The target was the ribonuclease VapC from Actinomycetota.

Target sequence: MTRYLLDTNILLYARGGEHPYRDPCRATLLASRDGRLSLEASVEVVQEYAHVLLRRGDDRATILDEVDEVRAMLRLLEFDTDVLTVTTELLWSYADLGVRDAVHAATAIEADIDRVLSTDRVFDLVHEVNRVDPTDPELMPRS

Starting nanobody, numbered sequentially along the chain: QVQLVESGGGLVQPGRSLRLSCAASGYDISDDTMAWYRQAPGKQRELVASILTKHDIYYADSVKGRFTISRDNGKNTVYLQMNSLKPEDTAVYYCNVVSVDYWGQGTQVTVSS

All structures and outcomes here were computed, and none was tested by experiment.

Trial 1, D56Y, was predicted to diminish binding sharply. In the binder's CDR2, Asp56 had hydrogen-bonded to target Thr119 and rested against Asp120 despite their like charges. With tyrosine, the nanobody could not be placed reliably, perhaps because the ring was too bulky. The starting design remained the baseline.

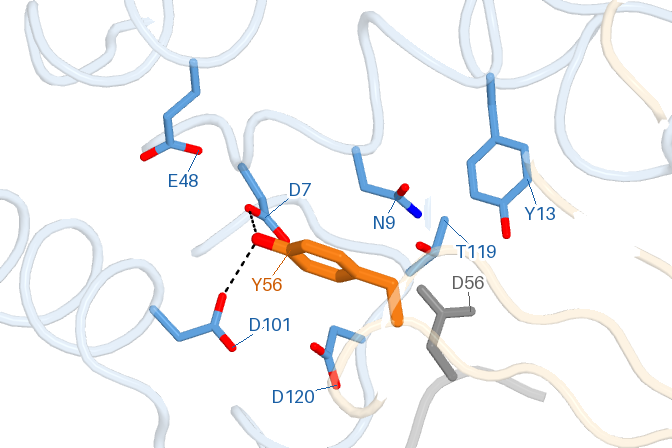
D56Y near target Tyr13, Thr119 and Asp120, with the old side chain gray, the new one orange and target residues blue. The close-ups each come from a single predicted structure, whose polar contacts are dashed; a bond that most other predictions lack is treated as absent in the text.

Trial 2, D32E/D56N, also greatly diminished predicted binding. Asn56 kept the contacts with target Thr119 and Asp120. In CDR1, Glu32 lost the aspartate's salt bridge to target Arg55, which paired with binder Asp31 instead. Removing an apparent charge repulsion thus brought no net benefit, though either change could have caused the drop.

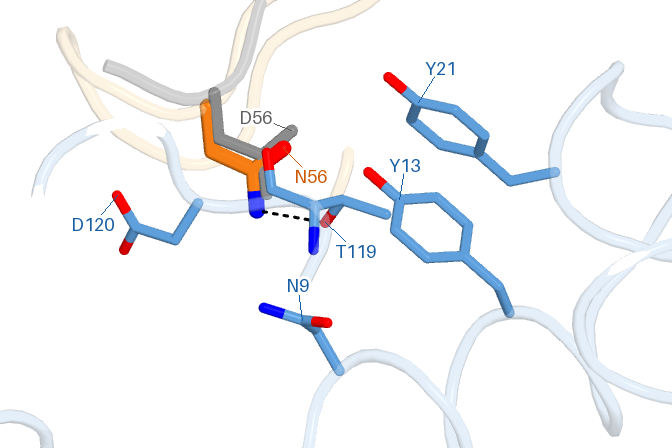
D56N beside target Thr119 and Asp120.

In trial 3, D28Y/H55W left predicted binding about the same. Tyr28 in CDR1 lay against target Arg55 and made a backbone hydrogen bond with it, while Trp55 in CDR2 kept the histidine's contacts and reached target Leu125. Binder Tyr58 lost contact with target Tyr21. The larger rings offered no net advantage and were not kept.

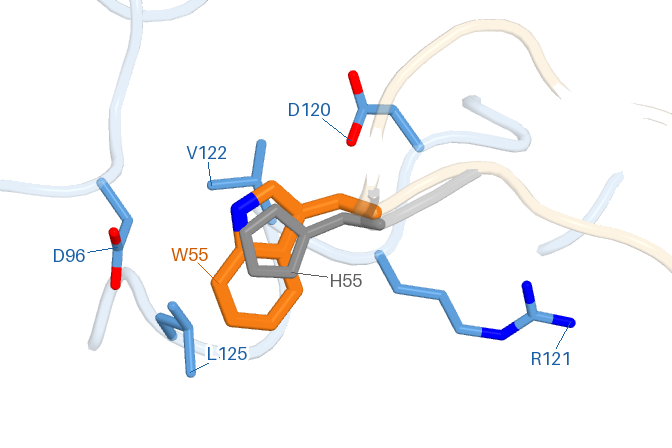
H55W among target Asp96, Arg121, Val122 and Leu125.

Binding was predicted to diminish with Y27F/L52Y/V100D in trial 4. Lacking a hydroxyl, Phe27 in CDR1 lost the hydrogen bond to target Arg55. Tyr52 in CDR2 touched target Asn9 as leucine had. In CDR3, Asp100 gave up valine's packing against target Arg56 without forming a salt bridge, while the CDR1 aspartates rearranged their pairings with target Arg55 and Arg56.

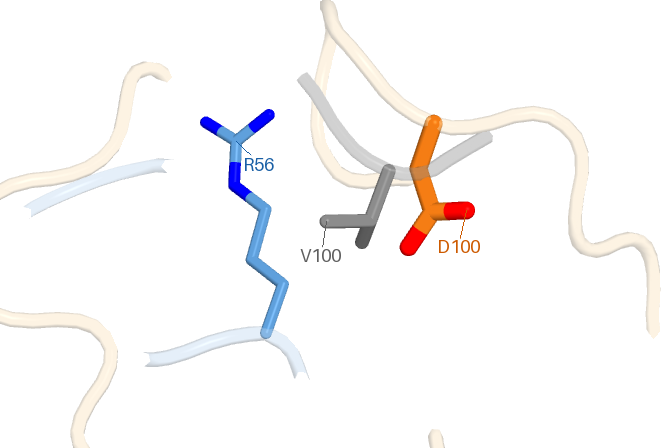
V100D next to target Arg56.

Trial 5 combined L52V/D56E/I57L and was predicted to diminish binding severely. These CDR2 positions had contacted target Asn9, Thr119, Asp120 and Arg121, but the variant had no dependable bound arrangement. Each change preserved chemical class, suggesting that length or branching mattered somewhere in this stretch.

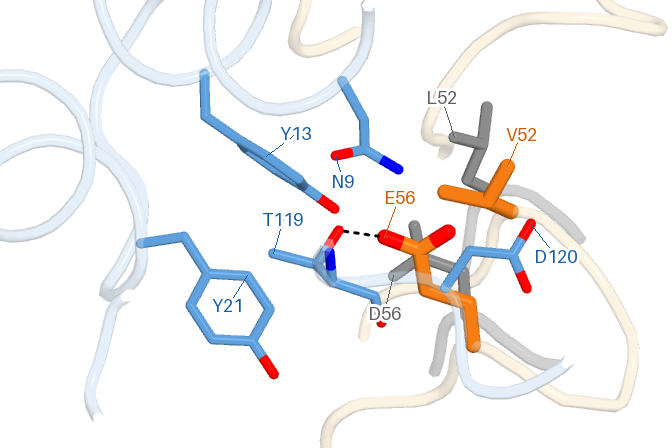
D56E and L52V with target Asn9, Thr119 and Asp120.

With T53S/K54H/D56H in trial 6, modelled binding diminished steeply. His56 hydrogen-bonded to target Tyr13 and Thr119, but the rest of CDR2 loosened. Ser53 lost threonine's hydrogen bond to target Asp120, and His54 lost lysine's salt bridge to target Asp96. Histidine, shorter and mostly neutral, was plausibly a poor substitute for lysine, although its effect was not isolated.

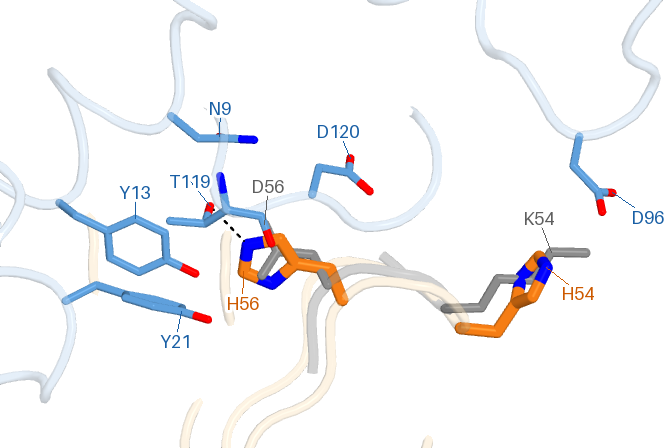
D56H and K54H near target Tyr13, Asp96, Thr119 and Asp120.

Trial 7, Y58L, was predicted to boost binding. Tyr58 in CDR2 had lain against target Pro20 and Tyr21. Leucine retained only the proline contact, and binder Ile57 lost its backbone hydrogen bond to target Arg121. An aliphatic side chain suits proline's nonpolar ring, but the contacts did not explain the gain. This design became the baseline.

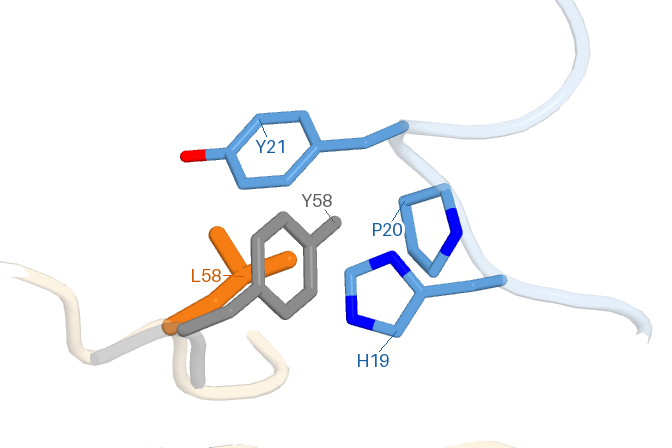
Y58L beside target His19, Pro20 and Tyr21.

In trial 8, D56Y/D101H strongly diminished predicted binding. Asp56 had engaged target Thr119 and Asp120, and the binder's Asp101 in CDR3 had touched target Gly17. No trustworthy complex emerged, as in trial 1, so the tyrosine may have been sufficient to explain the loss.

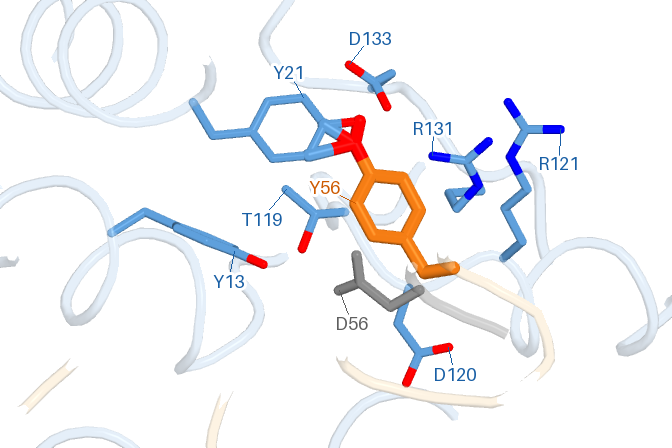
D56Y with target Tyr13, Thr119, Asp120 and Arg121.

Trial 9, L58D/V98I/S99G, was expected to diminish binding greatly. Asp58 traded packing against target Pro20 for a salt bridge to Arg121. In CDR3, Ile98 reached target Tyr13 but lost valine's backbone bond to Gly17, and Gly99 added a backbone bond to target Arg15. Binder Thr33 and Thr53 lost their hydrogen bonds. The new contacts apparently did not compensate.

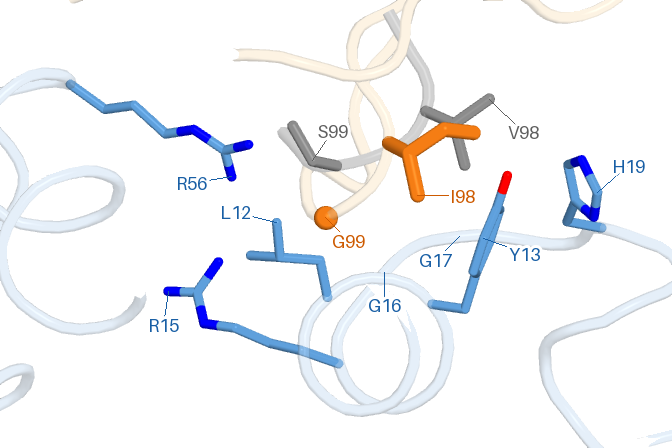
V98I and S99G among target Tyr13, Arg15, Gly17, His19 and Arg56.

For T33I/S99N in trial 10, the prediction was a boost in binding. Ile33 in CDR1 replaced threonine's hydrogen bond to target Tyr13 with packing across Leu12 and Tyr13. Binder Leu52 also reached Leu12, and Asp56 gained hydrogen bonds to target Asn9 and Tyr13. Asn99 lost serine's backbone bond to target Arg56 and only grazed the surface. Better nonpolar packing therefore seemed the likelier cause, though neither change was tested alone. Both were carried forward.

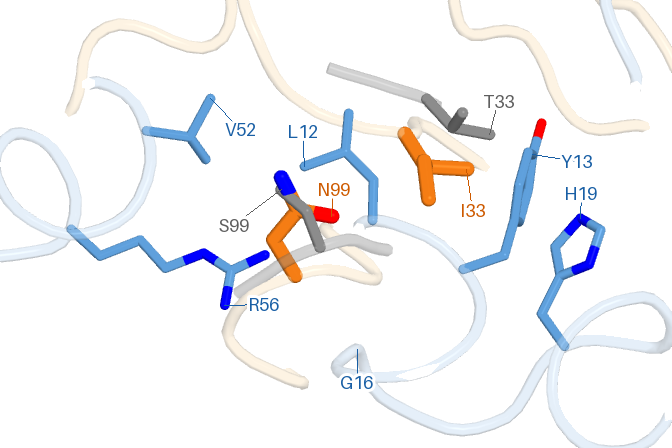
S99N and T33I near target Leu12, Tyr13 and Arg56.

Predicted binding diminished sharply in trial 11, with D28N/S50N/L52M. Neutral Asn28 held target Arg55 by a backbone hydrogen bond, where the baseline's aspartate had formed a salt bridge. In CDR2, Asn50 kept serine's bond to target His19 and added one to Tyr13, while Met52 packed much as leucine had. Binder Asp56 lost its hold on Tyr13, possibly through competition with Asn50.

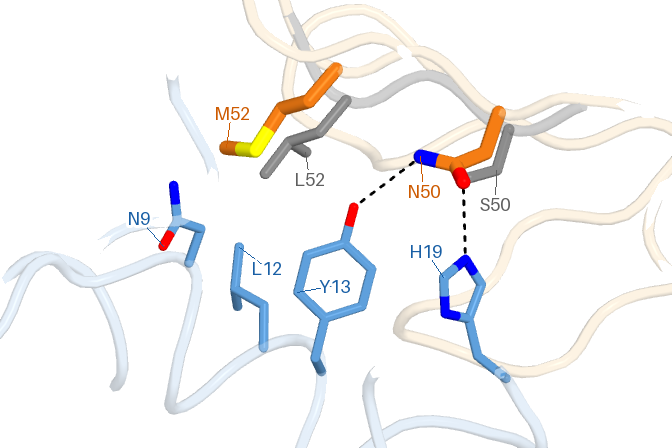
L52M and S50N with target Asn9, Leu12, Tyr13 and His19.

Trial 12, D28T/D31E/V100I, was predicted to boost binding. Positions 28 and 31 both gave up salt bridges to target Arg55, although Thr28 made a backbone hydrogen bond with it. Glu31 instead hydrogen-bonded to target His51 and paired with Arg100, plausibly thanks to its extra methylene. Binder Ile100 rested against target Arg56 as valine had. All three changes entered the baseline.

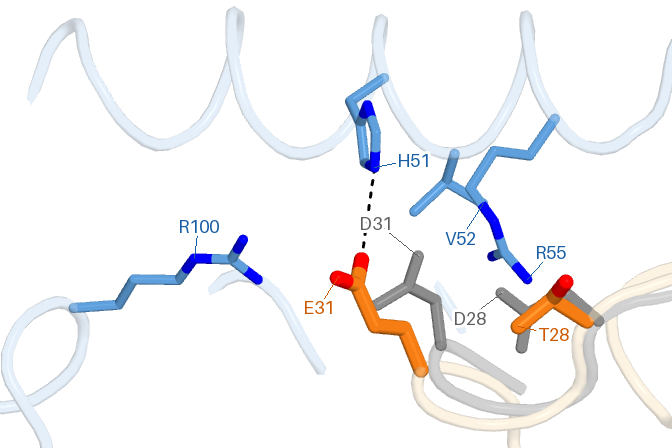
D31E and D28T beside target His51, Arg55 and Arg100.

In trial 13, E31D/N99P diminished computed binding. The shorter Asp31 lost the bonds to target His51 and Arg100, consistent with a need for reach. However, Pro99 also settled against target Arg56, binder Thr28 and Asp32 lost their bonds to target Arg55, and framework Tyr37 lost its bond to target Glu18. The cost could not be assigned to position 31 alone.

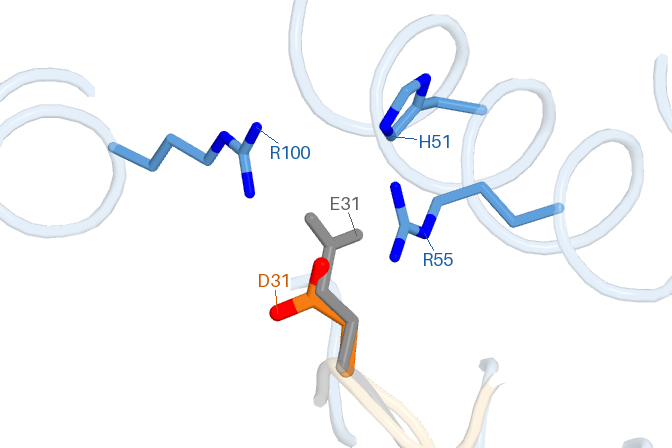
E31D with target His51, Arg55 and Arg100.

Trial 14, T28E, made no appreciable difference to predicted binding. Glutamate formed the same backbone hydrogen bond to target Arg55 as threonine and added no salt bridge, so the side chain seemed to matter little. Thr28 stayed.

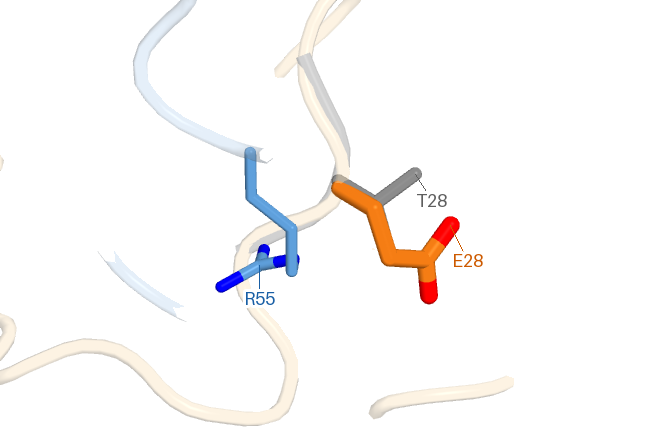
T28E next to target Arg55.

Predicted binding was essentially unchanged by H55R in trial 15. The new arginine preserved the backbone bond to target Arg121 and the packing against Arg121 and Val122, adding a salt bridge to target Asp96 and contact with Leu125. As with tryptophan earlier, the extra contacts brought no evident gain, and His55 was retained.

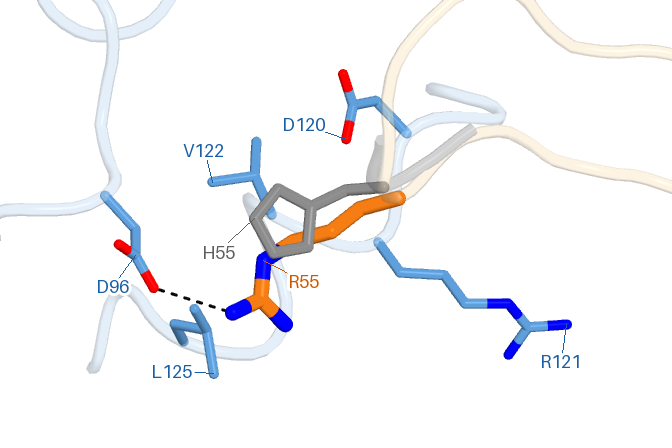
H55R among target Asp96, Arg121, Val122 and Leu125.

Trial 16, D56L/N96S, was predicted to diminish binding heavily. Asp56 had hydrogen-bonded to target Tyr13 and Thr119, whereas Asn96 in CDR3 had only brushed target Glu18. The variant could not be positioned with confidence. Leucine's side chain cannot form hydrogen bonds, which made D56L the more probable cause.

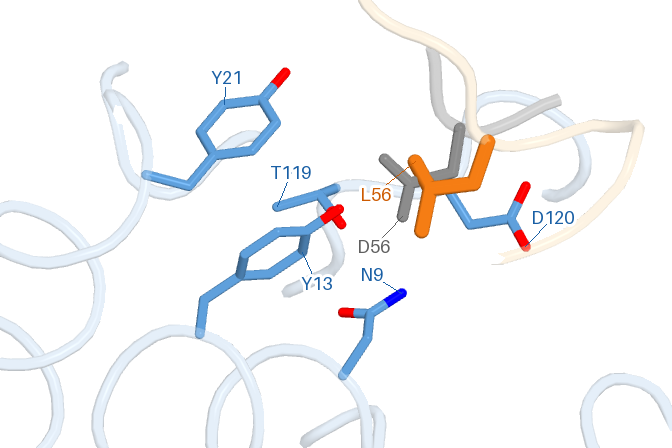
D56L near target Tyr13, Thr119 and Asp120.

With I57N/L58P in trial 17, binding was expected to diminish. Asn57 gained a hydrogen bond to target Arg121, which isoleucine had scarcely reached. The baseline's Leu58 lay against target Pro20 and Tyr21, but proline kept only the tyrosine contact. Lost packing or a constrained CDR2 backbone may have outweighed the new bond, and the baseline stood.

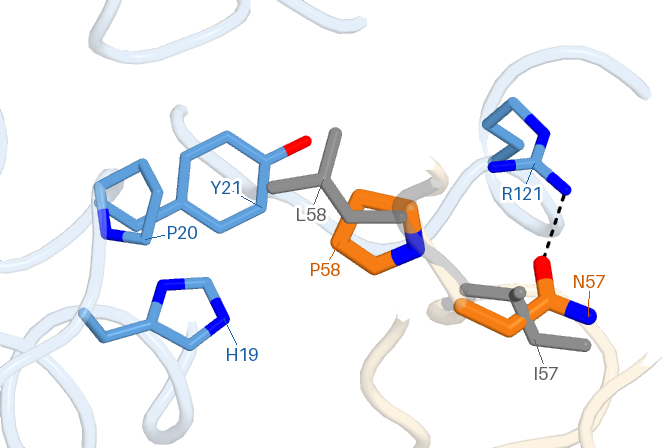
L58P and I57N beside target Pro20, Tyr21 and Arg121.

The best design was the one from trial 12, carrying D28T/D31E/T33I/Y58L/S99N/V100I. Together these changes were predicted to boost binding greatly over the start, with a confidently modelled interface.

Final sequence: QVQLVESGGGLVQPGRSLRLSCAASGYTISEDIMAWYRQAPGKQRELVASILTKHDILYADSVKGRFTISRDNGKNTVYLQMNSLKPEDTAVYYCNVVNIDYWGQGTQVTVSS

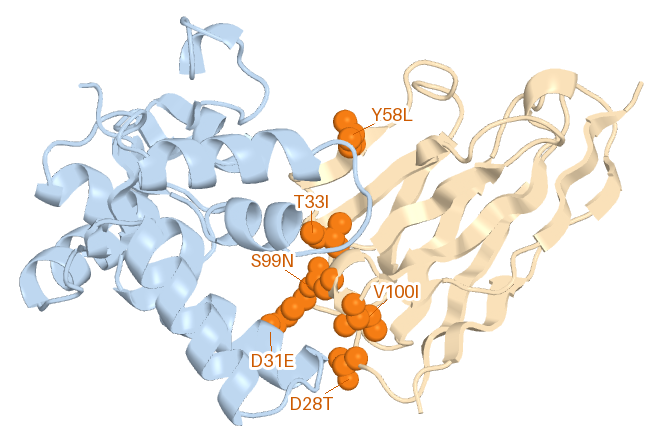
The whole final complex, with the target pale blue, the binder pale orange and side chains that differ from the start as orange spheres.

Overall, the predictions favored a CDR2 with aspartate at position 56, hydrogen-bonded to target Tyr13 and Thr119 despite the nearby Asp120. Every variant replacing it fared far worse, though only tyrosine was tested alone. Around it, binder Ser50 and Thr53 offered hydroxyls to target His19 and Asp120, and Lys54 offered a positive charge to target Asp96. Position 55 bonded through its backbone and tolerated histidine, tryptophan or arginine.

Aliphatic side chains were favored at binder position 33, against target Leu12 and Tyr13, and at 58, against target Pro20 and Tyr21. The best design also had them at 52, 98 and 100, facing target Leu12, His19 and Arg56. In CDR1, the preferred arrangement had Glu31 reaching target His51 and Arg100 while Asp32 paired with target Arg55. Framework Tyr37, Arg45 and Leu47 held the target loop at Glu18 and Pro20.

The predictions argued against replacing Asp56, and against combinations that shortened Glu31, removed Lys54, or put aspartate at binder positions 58 or 100 or proline at 58 or 99. Added contacts alone were a poor guide to predicted binding, especially when they displaced existing ones.